The target is the type VII secretion system (Wss) protein ESAT-6 from Thermomonosporaceae.

Target sequence: MSTYPPSPGTLRSPSDPPPAGDTQRPNPEYADLYQAYQRAFESAHTLEKALDPPVRTAGDAWVGPAARGWQNDLETQRGELKKAATQILWDIYGALSKVPPFIPK

Starting binder sequence: MSAEEMKEVIEELEEEVKKLKGASEALKIVLNILSKLLSILESLEAEAEGQSGEERKIPEEVAEELKEASSEIEEELEKILEEISS

A model of the two together, with the target as the first chain:
């Protein structure tokens, strides 16, 4: 089953009011992971699209057996890059999910 | 960025990923992808060299776009590594 991890905007933000008010503060470990996840989430969008232009140009205009060989190689790498980008997000999200967003003062 | 410059950046990033003990296997896979893209670029340039005139335009355009894509991937990977290692 291939699902995409939640966007950072759907998760508890370190800037949200703590649920117990004056007795809690943002957890710095969570804040650091949240920031890394935001960066990685933006980067994943770029990684997932990075090979679209060369794949498109090769597919649209170049024909013949020699072209088909490396066209297939490009398409394979685009697919692997999309998978790797998604896995990076799952790895960071997994780490983030193990850490409480707020901790006692 | 040239193929030689790509190779140097890949080698630098490989050393950075090694320092991240317990680093994500996905980061290593991205580096392997960059190495494969370098191989494809070299094959594309060899293919373009075997053609002339208008026939070279498509392989050259794909090679140029591949260089740009590789630079973009390297930049984004570096940003992720910086956030994780800090």
């Amino acid at each position: 089953m291939s699902t995409y991890p939640p966007s950072p905007g759907t998760l508890r933000s370190p800037s949200d009011p703590p649920p117990a008010g004056d007795t809690q503060r943002p957890n710095p470990e969570y804040a650091d992971l949240y920031q890394a996840y935001q960066r990685a989430f933006e980067s994943a969008h770029t990684l997932e699209k990075a090979l679209d232009p060369p794949v498109r140009t090769a597919g649209d205009a170049w024909v013949g057996p020699a072209a088909r060989g490396w066209q297939n190689d490009l398409e394979t790498q685009r697919g692997e890059l999309k998978k790797a980008a998604t896995q990076i997000l799952w790895d960071i999200y997994g780490a983030l999910s193990k850490v409480p967003p707020f901790i006692p003062k | 960025m040239s193929a030689e410059e790509m190779k140097e950046v890949i080698e630098e990033l490989e050393e950075e990923v090694k320092k991240l003990k317990g680093a994500s296997e996905a980061l290593k896979i991205v580096l392997n992808i960059l190495s494969k893209l370098l191989s494809i670029l070299e094959s594309l340039e060899a293919e373009a060299e075997g053609q002339s005139g208008e026939e070279r335009k498509i392989p050259e355009e794909v090679a140029e776009e591949l260089k740009e894509a590789s630079s973009e991937i390297e930049e984004e990977l570096e940003k992720i590594l910086e956030e994780i290692s800090s």

All structures here are predicted, and every binding outcome is computed from their interfaces rather than measured.

## Variant 1: G22I+L44I

For the G22I+L44I variant, predicted affinity for the target rises relative to the starting design. Binder G22, in a loop, has no consistent contact, whereas isoleucine there reaches target A95. In helix 2, binder L44 lies against target W62 and W70, and I44 retains only W70.

Elsewhere, binder E47 gains a hydrogen bond to target W70, and binder I84 meets target I92. Binder I58 and P59 lose target W62, and binder L66 loses target L74. The added contacts may outweigh these losses, although neither mutation can be credited alone. Both are carried forward.

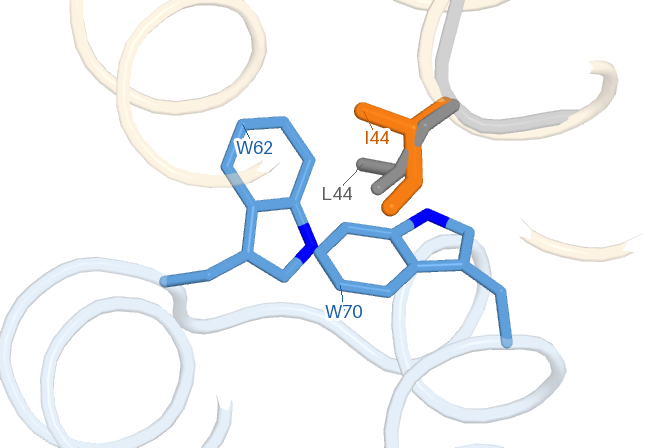
L44I beside target W62 and W70, with the old side chain in gray, the new one in orange and target residues in blue. The close-ups each come from a single predicted structure, whose polar contacts are dashed; only those that persist from model to model count as bonds in the text.

## Variant 2: V30I+I40P

The V30I+I40P variant is predicted to bind much less strongly than the best design so far. Both positions lie in helix 2. Binder V30 rests on target L81, but I30 finds no lasting partner. Binder I40 covers target D73 and L74, whereas P40 only grazes target W70.

The binder shifts on the target, forming some new contacts while its A26 leaves target Q87 and I88. Proline lacks the backbone NH needed for helical hydrogen bonding, so a distortion within helix 2 is a plausible cause. Neither mutation is kept.

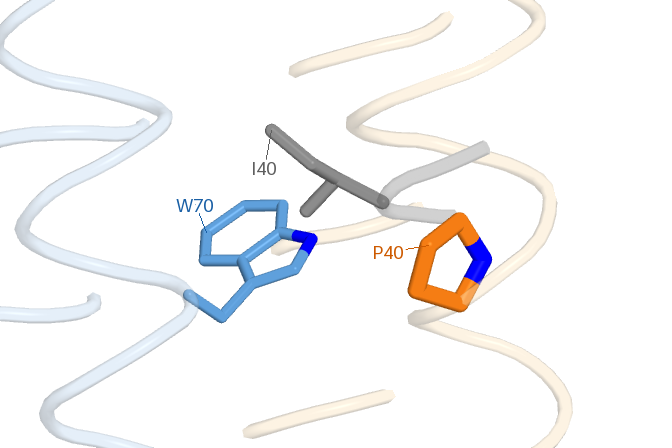
I40P near target W70, with the old binder laid onto the new pose.

## Variant 3: S43T+E65V

S43T+E65V is evaluated for its effect on binding, and the prediction is neutral. Threonine preserves the contact of binder S43 with target W70. In helix 3, V65 stays against target P53 and P54 but cannot form the hydrogen bond that E65 makes to target T57. Binder L66 and A69 gain contact with target P54, so nonpolar packing may compensate for the missing bond. The best design so far is unchanged.

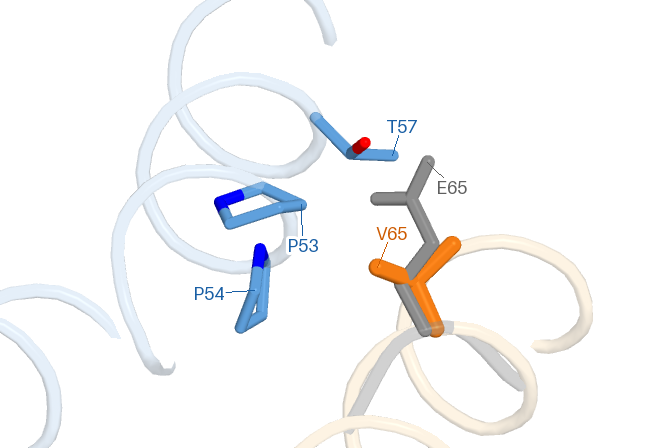
E65V with target P53, P54 and T57.

## Variant 4: E65F+E76K

Introducing E65F+E76K into the binder sharply decreases its predicted affinity. No reliable binding pose emerges, so the new contacts cannot be described. In the best design so far, binder E65 hydrogen-bonds to target T57, while binder E76 hydrogen-bonds to target S43 and lies along T46 and L47.

Variant 3 tolerates losing the T57 bond, so that loss alone is an unlikely explanation. Phenylalanine may be too bulky beside target P53 and P54, or lysine may bring an unwelcome positive charge near target R39. The pair is discarded.

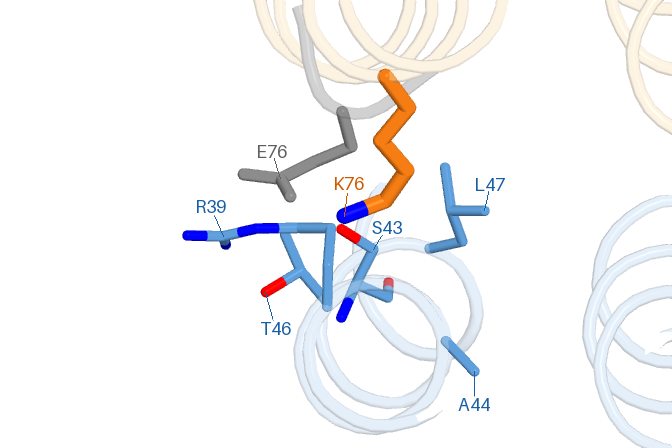
E76K near target R39, S43, T46 and L47, with the variant laid onto the earlier design's pose.

## Variant 5: A26P+E47H

For the A26P+E47H variant, predicted affinity rises relative to the best design so far. Binder P26 contacts target Q87 and I88, as alanine does. This position is in the first turn of helix 2, where proline is generally accommodated more easily than at a site such as 40.

Binder H47 packs against target W70 in place of the hydrogen bond from E47, and binder S43 now hydrogen-bonds to that tryptophan. Binder I44 and I58 regain target W62, while binder V62 loses target W70 and binder I73 loses target L51. A closer fit around the tryptophans, a stiffer helix start, or both could explain the gain. Both mutations are carried forward.

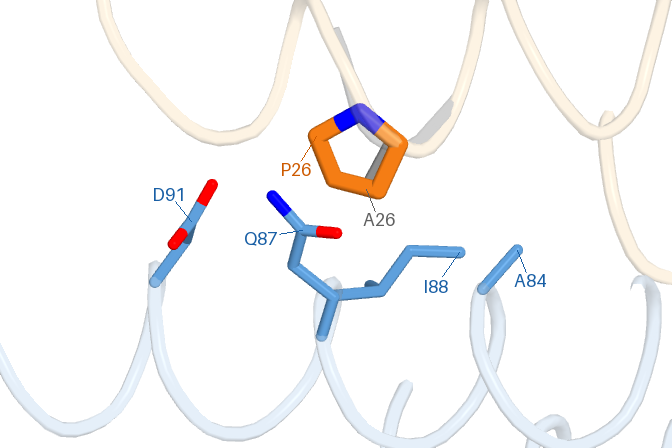
A26P with target A84, Q87, I88 and D91.

## Variant 6: A23K+E72W

The A23K+E72W variant is expected to bind less strongly. Binder A23, in the loop before helix 2, brushes target I88 and D91. Lysine remains only marginally in touch with D91, despite their opposite charges. In helix 3, replacing binder E72 with tryptophan exchanges contact with target T46 for contact with A50. The large ring may fit this site poorly, but the contacts do not clearly account for the decline. Neither mutation is retained.

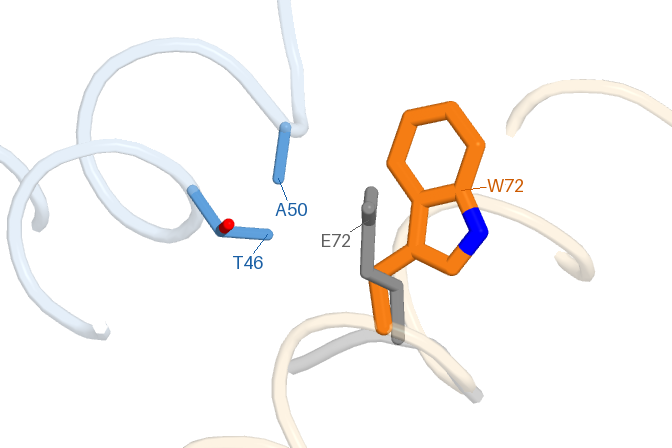
E72W beside target T46 and A50.

## Variant 7: L27G+E61Y

The predicted effect of L27G+E61Y on binding is neutral. Removing the binder's L27 side chain leaves little contact between that position and target I88, while Y61 rests on target T57 just as E61 does. Binder A23 now meets target I88, binder I22 meets target I92, and binder I73 recovers target L51. These contacts may make up for the missing leucine. The variant is not adopted.

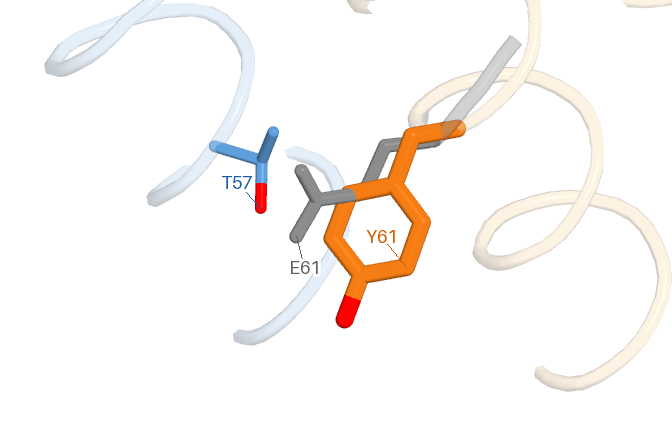
E61Y next to target T57.

## Variant 8: I22L+V30A

Introducing I22L+V30A leaves predicted affinity essentially unchanged. Binder I22 by now only skims target L33, I92 and A95, whereas leucine settles against target D91, I92 and A95. Conversely, shortening binder V30 to alanine reduces its packing on target L81 to a glancing contact. Binder I73 also picks up target L51. The gains and the loss may cancel, and the best design so far stands.

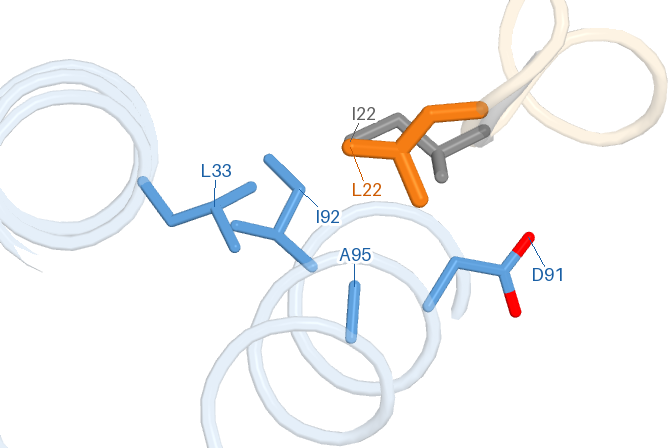
I22L with target L33, D91, I92 and A95.

## Variant 9: I44Y+I73Y

For the I44Y+I73Y variant, predicted affinity falls steeply. The model cannot place the binder with confidence. Both original isoleucines occupy hydrophobic sites, with binder I44 against target W62 and W70, and binder I73 against target L47, A50 and L81. Tyrosine adds a rigid ring and a polar hydroxyl, which either site may be unable to accommodate. The two effects cannot be separated, and both mutations are dropped.

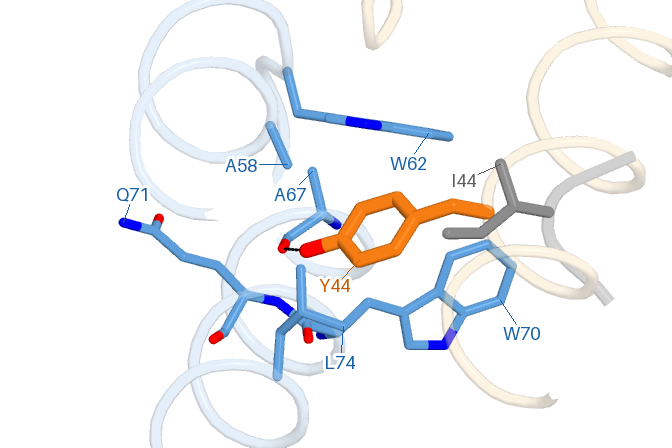
I44Y among target A58, W62, W70 and L74.

## Variant 10: I33F+L66I

The I33F+L66I variant is predicted to bind less strongly. Binder I33 lies on target E80 and L81, whereas phenylalanine keeps L81, leaves E80 and extends to target L51 and Q77. Binder I66 retains the leucine's contact with target L74 and adds P54, but binder I40 loses L74.

The mutated residues thus reach more of the target without benefit. The larger ring or the altered branching may disturb how the two helices sit together on the target. The pair is not kept.

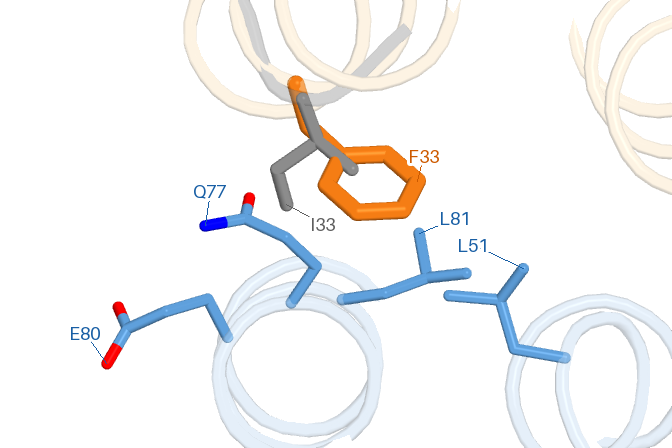
I33F with target L51, Q77, E80 and L81.

## Variant 11: S43W+I73E

S43W+I73E receives a strongly unfavorable binding prediction. No dependable pose is obtained. Tryptophan replaces the small binder serine that hydrogen-bonds to target W70, and may crowd that site. Glutamate at binder position 73 would put a charge against the nonpolar target residues L47, A50 and L81. Together with variant 9, this suggests that position 73 needs an aliphatic side chain, although each variant includes a second mutation. Neither change is carried forward.

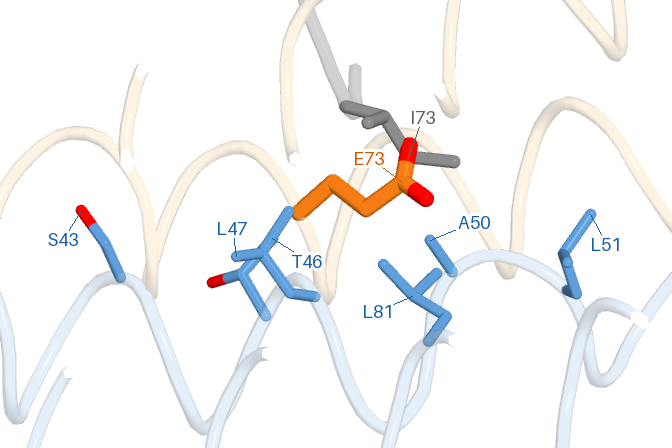
I73E near target L47, A50, L51 and L81, with the variant laid onto the earlier design's pose.

## Variant 12: I44L+K79L

Introducing I44L+K79L makes no appreciable difference to predicted affinity. Restoring leucine at binder position 44 preserves contact with target W62 and W70, suggesting that either isomer suits this site. Binder L79 still lies against target R39 and removes the like-charge pairing of K79, with no evident net benefit. Binder H47 gains target W62, while binder S43 loses packing on target W70 and binder V62 loses target W62. The best design so far is retained.

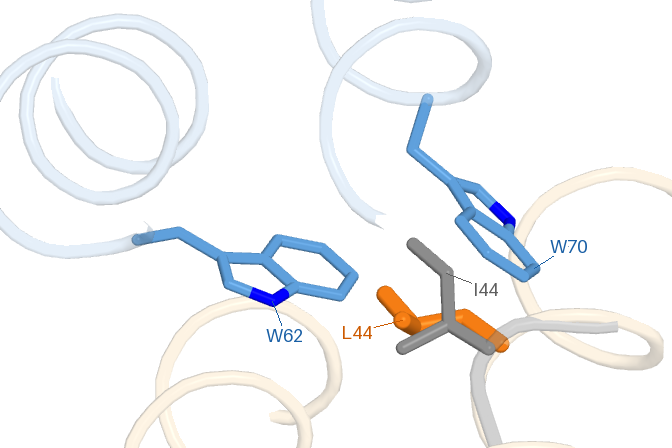
I44L against target W62 and W70.

## Variant 13: I33S+V62T

For the I33S+V62T variant, predicted affinity stays level. Binder S33 gives up target E80 but keeps L81 and forms a hydrogen bond to target Q77. In helix 3, threonine preserves the contact of binder V62 with target W62 while losing T57 and A58. Binder H47 and A69 gain target W62 and A50, respectively, and binder E76 loses target L47. The new bond and contacts may offset the lost packing. Neither mutation is adopted.

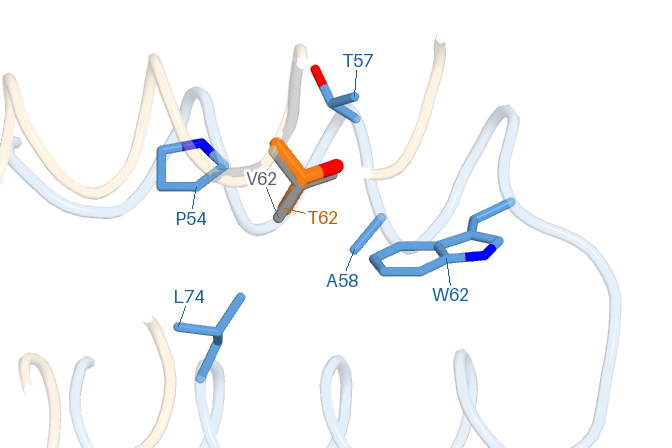
V62T with target T57, A58 and W62.

## Variant 14: I33V+E72I

The I33V+E72I variant is expected to bind about as strongly as the best design so far. Valine maintains the contacts of binder I33 with target E80 and L81, consistent with this position tolerating smaller side chains. Binder I72 makes only faint contact with target T46 and A50, which suggests that the packing of E72 on T46 contributes little. The variant is not taken forward.

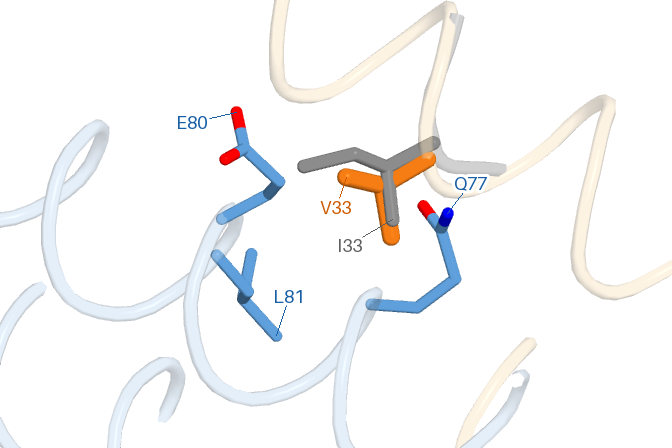
I33V beside target Q77, E80 and L81.

## Variant 15: E72R+I73L

E72R+I73L is predicted to be neutral for binding. Binder R72 contacts target T46 as glutamate does, so the sign of the charge appears unimportant here. Binder L73 covers the same target L47, A50 and L81 as isoleucine, supporting a preference for aliphatic residues of this size. Binder I80 loses target I88 without an evident net cost. The best design so far is unchanged.

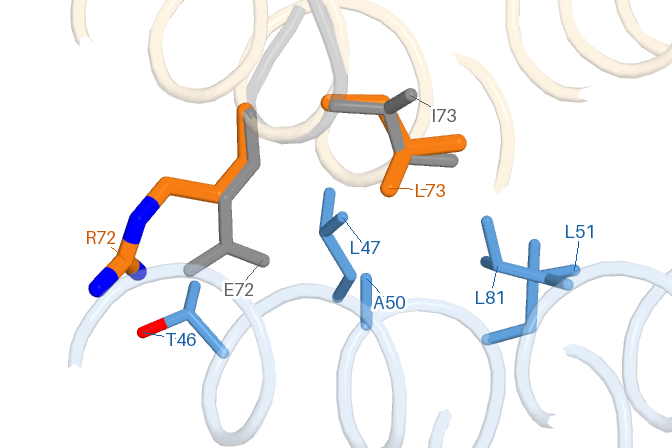
E72R+I73L with target T46, L47, A50, L51 and L81.

## Variant 16: E61D+L66Y

Introducing E61D+L66Y greatly decreases predicted affinity. The shorter D61 of the binder hardly reaches target T57, on which E61 rests. Binder Y66 keeps the leucine's contact with target L74, but binder I40 loses L74 and binder I80 loses target I88.

The contact between binder I40 and target L74 also disappears in variant 10, which likewise alters position 66. Leucine may therefore allow both helices to share this target residue, although aspartate's weak helix propensity could also contribute here. Both mutations are discarded.

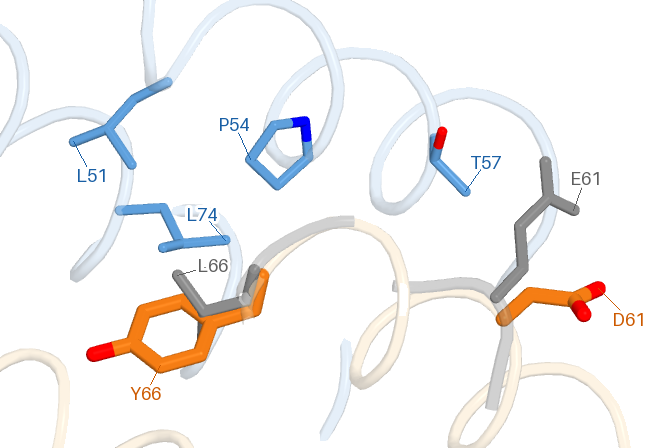
E61D+L66Y with target L51, P54, T57 and L74.

## Final design and target preferences

The best design overall is variant 5, which carries G22I+A26P+L44I+E47H. Its interface is modelled with confidence, and it is predicted to bind much more strongly than the starting design.

Final binder sequence: MSAEEMKEVIEELEEEVKKLKIASEPLKIVLNILSKLLSILESIEAHAEGQSGEERKIPEEVAEELKEASSEIEEELEKILEEISS

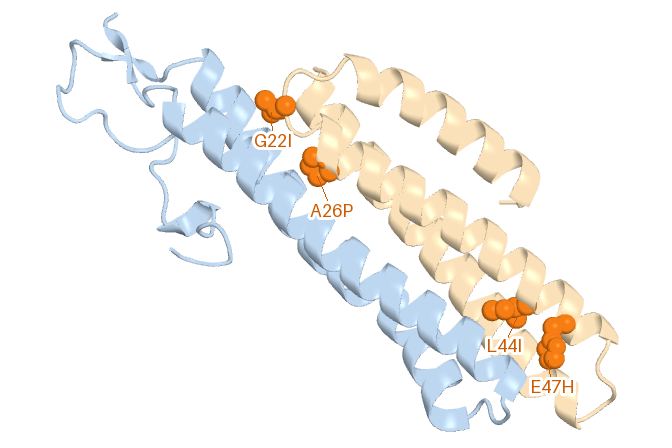
The whole final complex, with the target in pale blue, the binder in pale orange and side chains that differ from the start as orange spheres.

The predictions favor two binder helices presenting medium-sized aliphatic side chains to the target's helical surface. These include isoleucine or leucine at binder position 73 for target L47, A50 and L81, and at position 44 for target W62 and W70. Binder I40 and L66 are best retained against target L74. Binder L37 and I80 extend this hydrophobic surface to target L51 and I88, but are never varied.

Beside target W70, the favored design has a small hydroxyl-bearing residue at binder position 43 and histidine at 47. It also keeps binder E76 hydrogen-bonded to target S43, with a hydrophobic residue at binder position 22 and proline at 26 near the start of helix 2. Binder positions 27, 30 and 33 accept smaller residues in the combinations tried, and positions 62, 65, 72 and 79 also allow some substitution.

The predictions disfavor variants with proline inside helix 2, glutamate at binder position 73, lysine at 76, or large aromatic residues at 33, 43, 44, 65, 66, 72 or 73. Because every mutation is tested in a pair, these individual preferences remain inferences.